# Antibody Fv variants against an HPt domain-containing protein from Puniceicoccales

Target (residues unprefixed): MDQISEIDGIEYDRDLPLFDGDHFSGVFDPENPDARKSLLLEIFGLFREECGSRVEAVERFLGQAADTVYRENIHFIAGSAANLGMARLAGLCRGVEQAIIVGRTFDLSACRVALRWEYESSCEAFSADPLVR

Starting Fv (heavy chain H:, light chain L:, each numbered sequentially): VH: QVQLVQSGAEVKKPGSSVKVSCKASGYFQILYYLNWVRQAPGQGLEWMGWIQMNDGDPYYNPKFKGRVTITADKSTSTAYMELSSLRSEDTAVYYCARSLFGRELDYWGQGTTVTVSS VL: DIVMTQSPDSLAVSLGERATINCRSSQSLDEDGGRRYLEWYQQKPGQPPKLLIYKNSKRASGVPDRFSGSGSGTDFTLTISSLQAEDVAVYYCFHNSYSSSTFGGGTKVEIK

Modelled complex:
Amino acid sequence: MDQISEIDGIEYDRDLPLFDGDHFSGVFDPENPDARKSLLLEIFGLFREECGSRVEAVERFLGQAADTVYRENIHFIAGSAANLGMARLAGLCRGVEQAIIVGRTFDLSACRVALRWEYESSCEAFSADPLVR
Amino acid sequence: QVQLVQSGAEVKKPGSSVKVSCKASGYFQILYYLNWVRQAPGQGLEWMGWIQMNDGDPYYNPKFKGRVTITADKSTSTAYMELSSLRSEDTAVYYCARSLFGRELDYWGQGTTVTVSS
Amino acid sequence: DIVMTQSPDSLAVSLGERATINCRSSQSLDEDGGRRYLEWYQQKPGQPPKLLIYKNSKRASGVPDRFSGSGSGTDFTLTISSLQAEDVAVYYCFHNSYSSSTFGGGTKVEIK
């Protein structure tokens, strides 16, 4: 399973990379790859801790329409994923945010499945990348 | 060492605007959020908002929404806070503070005193 | 919006004695997966605030072990087990969320 099915009411580019290493171009001292890997692993640990609980909260959301807490969680995941170069996960969350902002109805059940899938796939891709490992 | 260096003190008239800068040091500063916190004389701390340095995506305390604009320049690792339609009660020290993932404000700038008076 | 209420507003404690500062949130910080954390900041006159405690109970780097944070849900406590002269400051609790991060009103700690 390489890609999540389309989600009614959510628009995002499903061809975005799970991890875009070019995101970090020029960010790190090229003469110190050990410092780079150490920092990226530390930030990844924080990302899993902070975003893992928010993905779980979104999964457990049982309301008929996204509320403030739901949107706050999605927004946090979007920014955090973008910060780590997880372009597809960020894209999904941005698409959910856009639907909420414009008042578009979307499939909450499909969204929670997609969010879990993109989160886990993005984490796997990040930790496996030569920039990190 | 991480350092947050803010622009100098400002004296402004009511109705005008002020723009305070906060420059962060280090290679990894674009991975952090910069927060703005103010403190009126003799008063407590008041959180104003934050910005993700990497993509320039700000978030605002609703109390200041419409008057505050927070921006970032990724290339210089500098965040800016602009407060418009100044009133005397906006007289305060304005701090920037760094966080990762919107958590713990672990490093603080020296503060910028903004005085609003006739 | 979550309101953070600190008590007392000020506190006088003899050197070497325990100081206890309370912070109460208007809503539980734990109910939605624990994604909201309580933090404590110390501010000495003329200085910016300094992070003391994060994630309810973890001490920041360089913070002496006489400082401890405890609590969950709506009730949180900062304890200074043996007050030192350099601990004279105002202490603020703070919660962080994307929409309504808020400081408490502060507690001034003085030497009795």
């Amino acid at each position: 399973m390489d890609q999540i099915s389309e989600i009614d009411g959510i628009e995002y580019d499903r061809d975005l990379p799970l991890f875009d290493g070019d995101h970090f171009s020029g960010v790190f001292d090229p003469e110190n790859p050990d410092a780079r890997k150490s920092l990226l692993l530390e930030i990844f640990g924080l990302f899993r801790e902070e975003c893992g609980s928010r993905v779980e909260a979104v999964e457990r959301f049982l309301g008929q329409a996204a509320d403030t807490v739901y949107r706050e969680n999605i927004h946090f995941i979007a920014g955090s994923a973008a910060n780590l170069g997880m372009a597809r996960l960020a894209g999904l969350c941005r698409g959910v945010e856009q639907a909420i902002i414009v008042g578009r109805t979307f499939d909450l059940s499909a969204c929670r499945v997609a969010l879990r899938w993109e989160y886990e796939s993005s984490c796997e891709a990040f930790s496996a990348d030569p920039l990190v490992r | 060492q991480v350092q947050l260096v803010q622009s100098g003190a400002e004296v402004k008239k009511p109705g005008s605007s002020v723009k305070v800068s906060c420059k962060a040091s280090g290679y990894f500063q674009i991975l952090y959020y910069l927060n703005w916190v103010r403190q009126a004389p003799g008063q407590g701390l008041e959180w104003m908002g934050w910005i993700q340095m990497n993509d320039g995506d700000p978030y605002y305390n609703p109390k200041f929404k419409g008057r505050v604009t927070i921006t970032a320049d990724k290339s210089t690792s500098t965040a800016y806070m602009e407060l418009s339609s100044l009133r005397s009660e906006d007289t305060a020290v304005y701090y920037c503070a760094r966080s990762l993932f919107g958590r713990e404000l672990d490093y603080w700038g020296q503060g910028t005193t903004v005085t609003v008076s006739s | 919006d979550i309101v953070m209420t600190q008590s007392p507003d000020s506190l006088a404690v003899s050197l070497g004695e325990r100081a206890t500062i309370n912070c109460r949130s208007s809503q539980s910080l734990d109910e939605d997966g624990g994604r909201r954390y309580l933090e404590w900041y110390q501010q000495k006159p003329g200085q910016p605030p300094k992070l003391l405690i994060y994630k309810n109970s973890k001490r920041a780097s360089g913070v002496p072990d006489r400082f401890s944070g405890s609590g969950s849900g709506t009730d949180f406590t900062l304890t200074i087990s043996s007050l030192q002269a350099e601990d004279v400051a105002v202490y603020y609790c703070f919660h962080n969320s994307y929409s309504s991060s808020t400081f408490g009103g502060g507690t001034k700690v003085e030497i009795k």

All structures and binding outcomes described here are computed predictions, not measurements.

## Candidate 1

Two CDR-H3 swaps, F to L at position H:101 and G to M at H:102, give a predicted gain and form the new parent. H:F101 lies against a hydrophobic patch of I43, L46, F47, F76 and L84, beside S80. The smaller leucine retains I43, L46, F47 and S80, suggesting that an aromatic ring is unnecessary. Neither residue at H:102 makes a stable contact. Elsewhere, CDR-H1 adds packing and L:R35 no longer sits near the like-charged R54, so the benefit cannot be assigned to one swap.

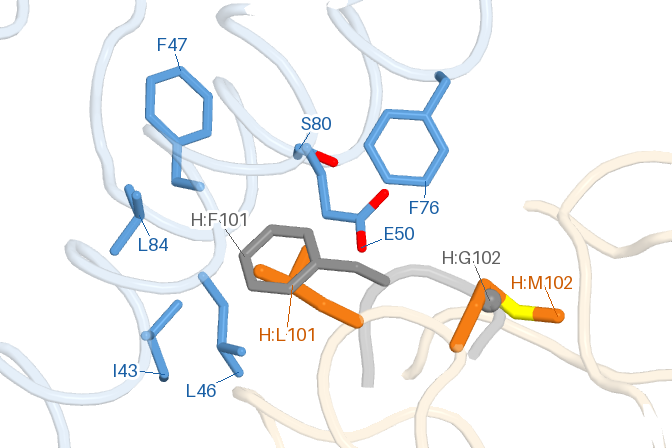
F to L at H:101 and G to M at H:102 near I43, L46, F47 and F76, with old side chains gray, new ones orange and target residues blue. Only one of the repeated predictions is pictured each time, with dashes for its possible hydrogen bonds; the text goes by what most predictions agree on, which may be fewer bonds.

## Candidate 2

With F to S at H:28 and Y to K at L:37, predicted affinity is higher, and both swaps are carried forward. In CDR-H1, H:F28 rests on V27, A35, R36 and L39. Serine instead forms a backbone-to-backbone hydrogen bond with V27 and touches the target's F28, while H:L31 gains both residues as partners. Removing bulk may let the two loops settle together. L:K37 gives up the tyrosine's hydrogen bond and packing with E50, and its own contribution is unresolved.

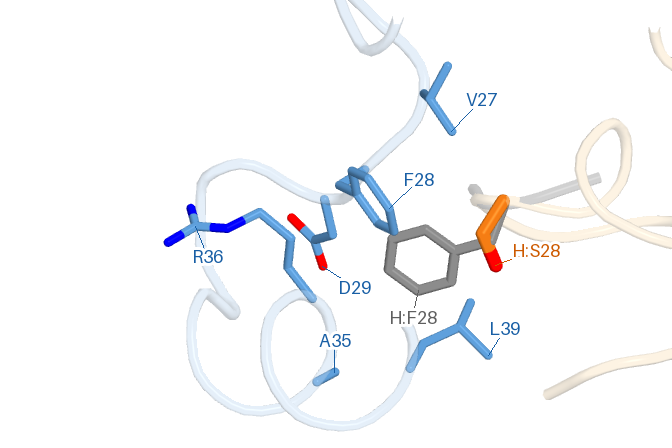
F to S at H:28, with target V27, F28, A35, R36 and L39.

## Candidate 3

Combining L to P at H:101 with R to W at L:36 is predicted to be strongly deleterious. The leucine, now against L46, F47 and F76, gives way to a proline that reaches only I43. Tryptophan loses the arginine's salt bridge to E50 and finds no lasting partner. The pose shifts and the backbone bond to V27 disappears, possibly because proline constrains CDR-H3.

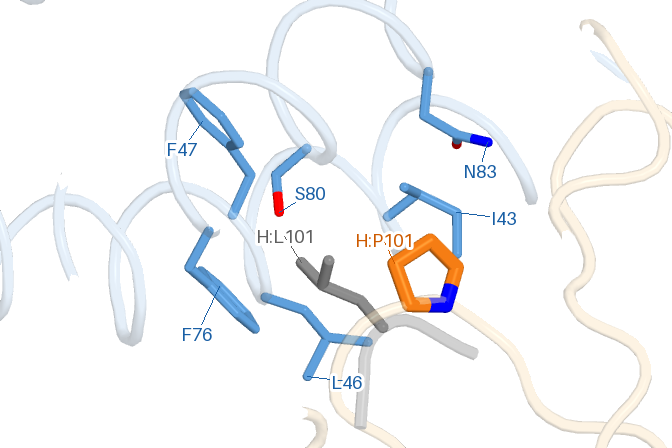
L to P at H:101, with I43, L46, F47 and F76.

## Candidate 4

The swaps L to R at H:31 and L:R36 to L come out far behind in the prediction. No reliable pose emerges, so new contacts cannot be read. In the parent, H:L31 nestles among F24, V27, F28 and I43, a nonpolar setting that probably suits a charge poorly. Leucine at L:36 also cannot form the salt bridge to E50.

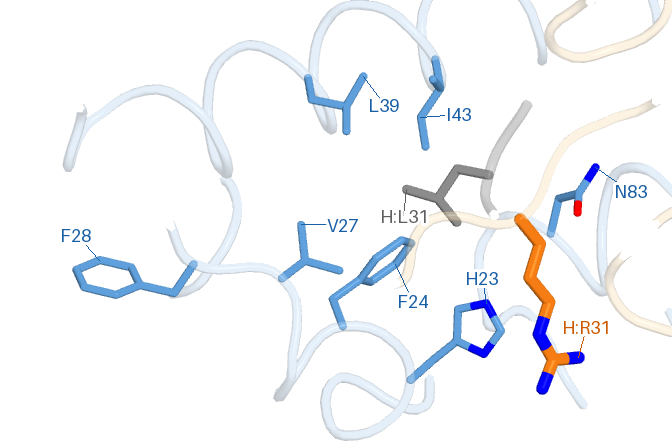
L to R at H:31, with F24, V27, F28 and I43.

## Candidate 5

Y to F at H:32, together with R to H at H:103, is predicted to bind worse. Phenylalanine lacks only the tyrosine's hydroxyl, yet loses the contact with L39. Histidine keeps L46 but exchanges a salt bridge to E49 for packing and a hydrogen bond with E50. H:L31 also releases V27 and F28, so loosening of CDR-H1 may contribute.

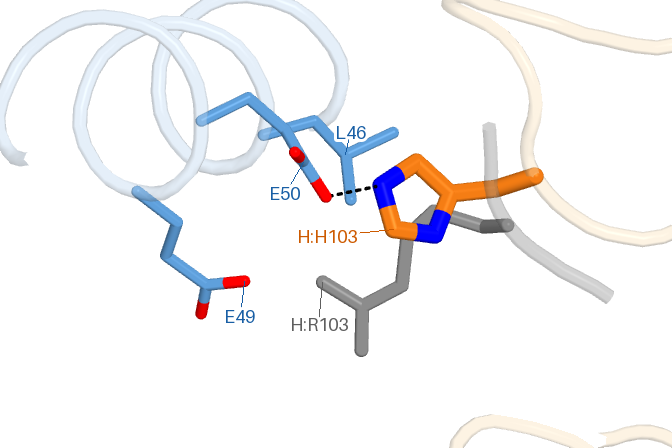
R to H at H:103, with L46, E49 and E50.

## Candidate 6

Pairing Y to F at H:32 with Y to W at H:33 produces a large predicted loss. The L39 contact again disappears. H:Y33 only grazes S80, and the larger tryptophan merely brushes F76, S80 and N83. In CDR-H2, H:N54 loses its hydrogen bonds to H23 and N83, suggesting that the added bulk disturbs the neighbouring loop.

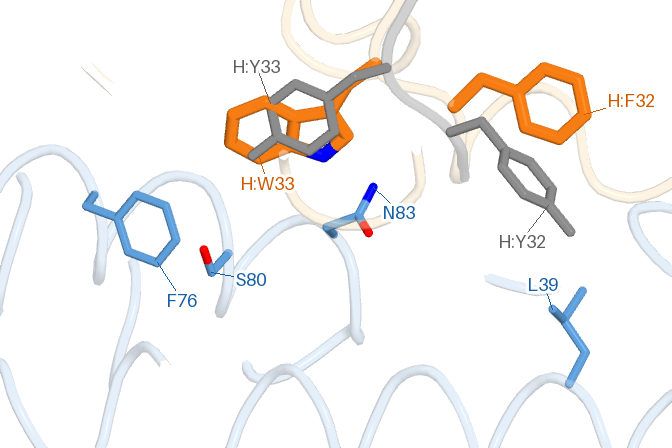
Y to F at H:32 and Y to W at H:33, with L39, F76, S80 and N83.

## Candidate 7

After I to V at H:30 and R to K at H:103, predicted affinity is much lower. The shorter valine retains little of the isoleucine's packing on V27, and H:S28 loses its hold on V27 and F28. Lysine stays against L46 but pairs with E42 instead of E49. Both swaps are chemically conservative, but reach appears to matter here.

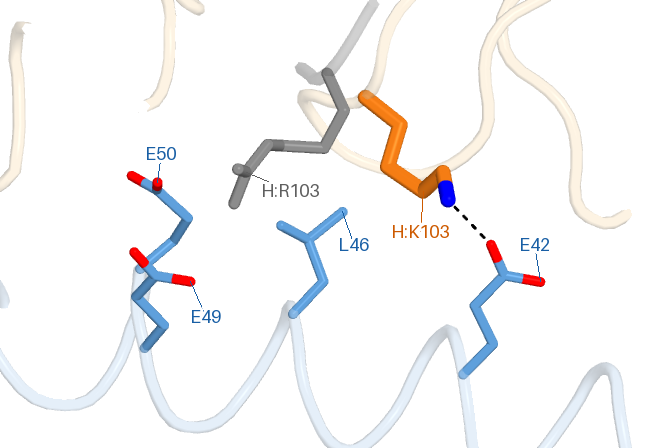
R to K at H:103, with E42, L46 and E49.

## Candidate 8

D to N at H:55 and L to I at H:100 are predicted to bind far worse. Neutral asparagine forfeits the aspartate's salt bridge to R94. Leucine spans E42, I43 and L46, whereas isoleucine, branched nearer the backbone, meets only I43. The pose moves, and new polar contacts from the light chain apparently fail to compensate.

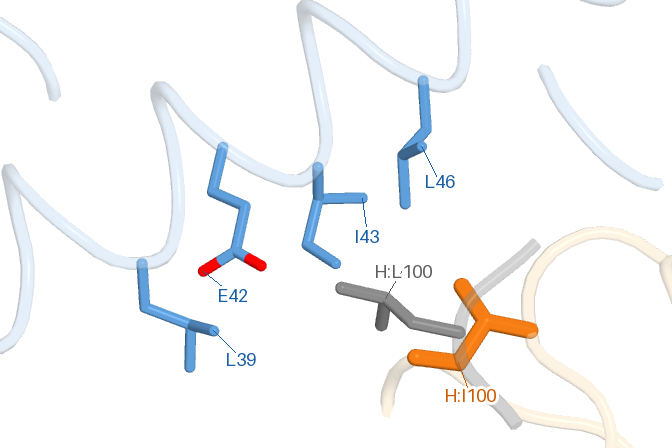
L to I at H:100, with E42, I43 and L46.

## Candidate 9

A large predicted loss follows L to Y at H:101 and D to R at L:32. Tyrosine keeps F47, adds I43, S80, N83 and L84, and hydrogen-bonds to the S80 backbone, but leaves L46 and F76. The pose shifts and H:Y27 loses F28, D29 and P30, so accommodating the tyrosine may cost contacts elsewhere. L:32 stays at the fringe, near S53, with either charge.

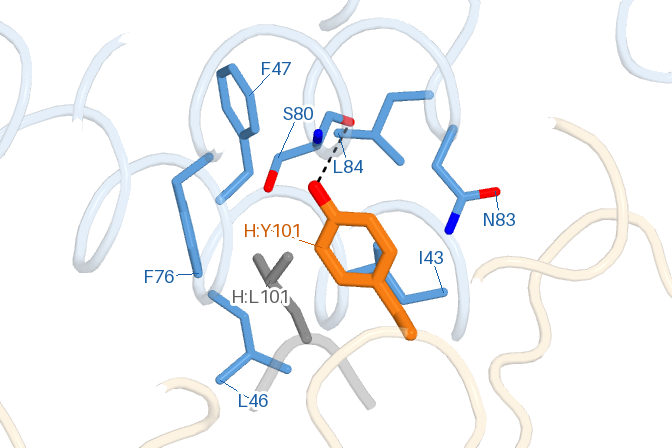
L to Y at H:101, with I43, L46, F47, F76, S80 and L84.

## Candidate 10

M to Q at H:102 with K to N at L:58 is predicted to be neutral, and the parent is kept. Methionine now rests on F76, which the more polar glutamine only skims. L:58 has no persistent contact in either form. Neither original side chain seems essential, although a new hydrogen bond from L:S99 to E72 could mask a small cost.

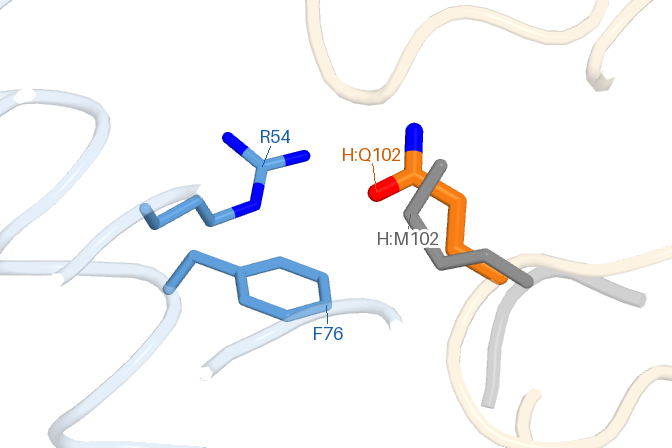
M to Q at H:102, with R54 and F76.

## Candidate 11

Y to D at H:33 and L to V at H:100 come out behind in the prediction. Valine keeps I43 and L46 but falls short of E42, which, as with isoleucine, suggests that leucine's reach is useful. Aspartate loses the tyrosine's marginal contact with S80, and adjacent H:Y32 leaves L39.

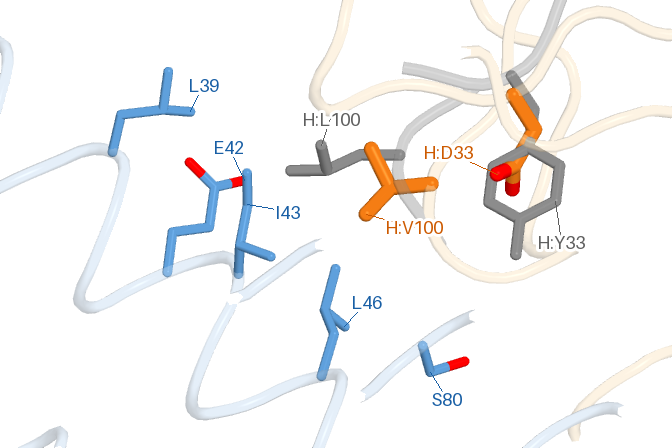
Y to D at H:33 and L to V at H:100, with L39, E42, I43, L46 and S80.

## Candidate 12

R to A at H:103 and N to V at L:56 are predicted to be beneficial, and this candidate becomes the parent. Alanine preserves the packing on L46 without the salt bridge to E49, so that bridge appears dispensable. L:56 makes no stable contact before or after, and H:Y32 loses L39. The contacts do not explain the gain.

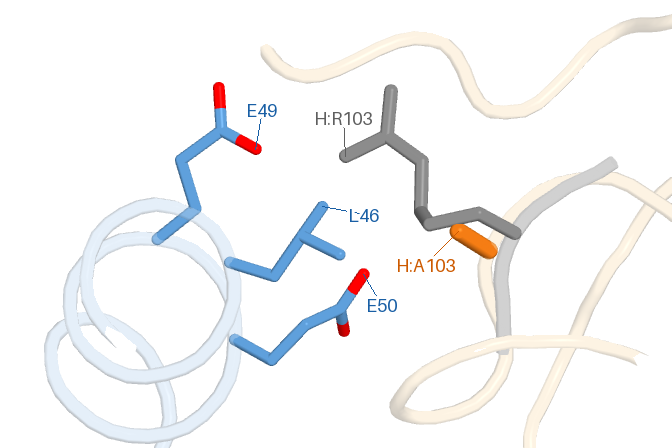
R to A at H:103, with L46, E49 and E50.

## Candidate 13

For A to R at H:103 plus L to F at H:105, predicted affinity is much lower. Arginine keeps L46 and forms salt bridges to both E49 and E50. However, L:K37 now lies near the like-charged R54, and H:N54 loses its bond to N83. Arginine may compete with the light chain for the acidic patch, or H:F105, though not engaging the target, may reshape CDR-H3.

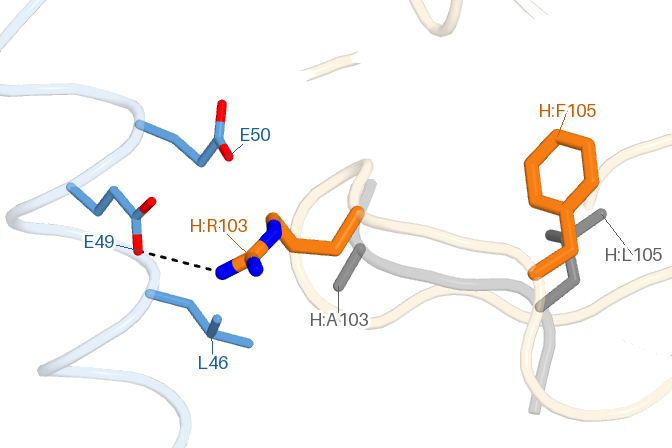
A to R at H:103 and L to F at H:105, with L46, E49 and E50.

## Candidate 14

Q to L at H:52 and D to S at L:32 leave predicted affinity essentially unchanged, and neither is retained. The glutamine's hydrogen bond to the G79 backbone is replaced by leucine packing on N83, perhaps an even trade. Neither residue at L:32 holds a contact.

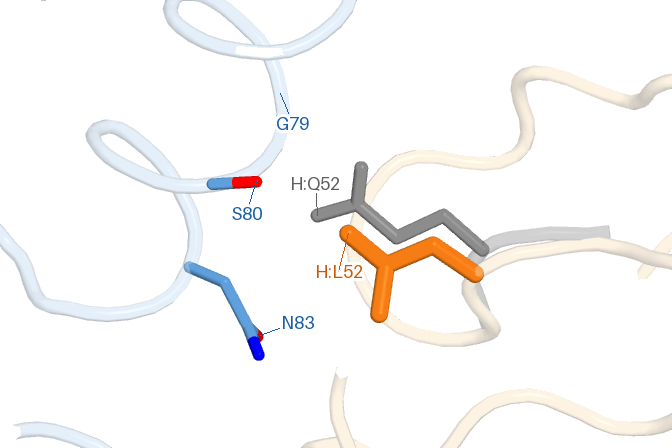
Q to L at H:52, with G79, S80 and N83.

## Candidate 15

L to Y at H:31 with Y to D at H:33 is predicted to be strongly deleterious. Tyrosine keeps F24 and V27, adds L39, and packs and hydrogen-bonds with H23, but loses F28 and the leucine's backbone bond to N83. H:S28 also lets go of V27 and F28, suggesting that the ring pries the loops apart. H:D33, already part of a predicted loss in candidate 11, only brushes N83 and may share the cost.

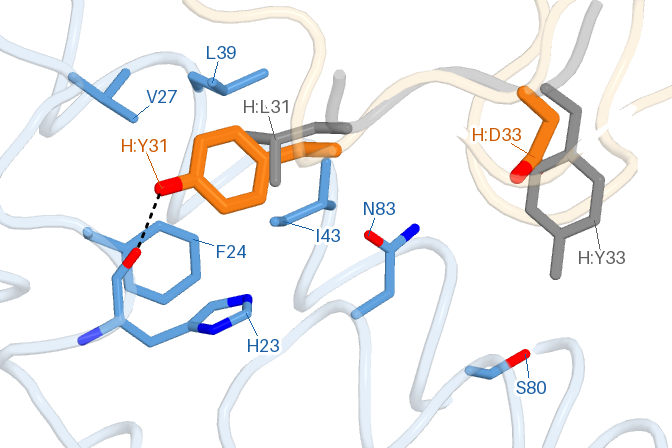
L to Y at H:31 and Y to D at H:33, with H23, F24, V27, L39 and N83.

## Candidate 16

Y to N at H:59 and K to H at L:37 are predicted to bind worse. Asparagine loses a glancing contact with E72. In this parent L:K37 forms a salt bridge to E50, which mostly uncharged histidine reduces to a hydrogen bond, probably a weaker interaction. The H:S28 backbone bond to V27 is also lost.

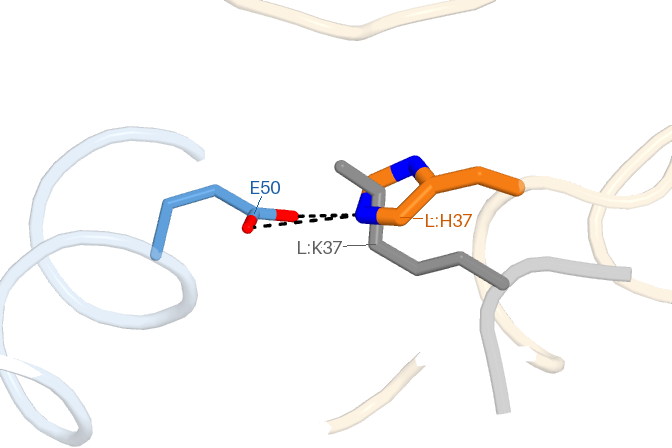
K to H at L:37, with E50.

## Final design and target preferences

Candidate 12 is the best design overall, with a confidently modelled interface and far higher predicted affinity than the start. It carries H:S28, H:L101, H:M102, H:A103, L:K37 and L:V56.

Final Fv: VH: QVQLVQSGAEVKKPGSSVKVSCKASGYSQILYYLNWVRQAPGQGLEWMGWIQMNDGDPYYNPKFKGRVTITADKSTSTAYMELSSLRSEDTAVYYCARSLLMAELDYWGQGTTVTVSS VL: DIVMTQSPDSLAVSLGERATINCRSSQSLDEDGGRRKLEWYQQKPGQPPKLLIYKVSKRASGVPDRFSGSGSGTDFTLTISSLQAEDVAVYYCFHNSYSSSTFGGGTKVEIK

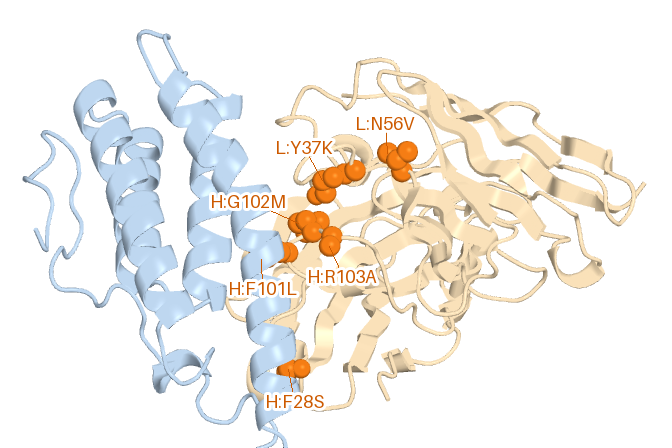
The final complex, with the target pale blue, the binder pale orange and side chains that differ from the start as orange spheres.

The predictions favor medium-sized aliphatic side chains on the target's hydrophobic surfaces: leucines at H:100 and H:101 against I43, L46 and F47, and H:I30 and H:L31 against V27 and, for the leucine, F24 and F28. They also favor small residues at H:28, whose backbone bonds to V27, and at H:103, beside L46.

Around this core, the favored design places H:D55 against R94, H:N54 against H23 and N83, L:Y98 against H75 and F76, and light-chain positive charges (L:R35, L:K37, L:K55) against E49 and E50. H:52 and H:102 appear more tolerant.

Because swaps come in pairs, individual effects remain inferences. The predictions disfavor candidates with proline or tyrosine at H:101, arginine or tyrosine at H:31, beta-branched residues at H:100, or replacements for H:Y32, H:Y33 or L:R36. Extra salt bridges or packing should not be expected to help when they displace existing contacts.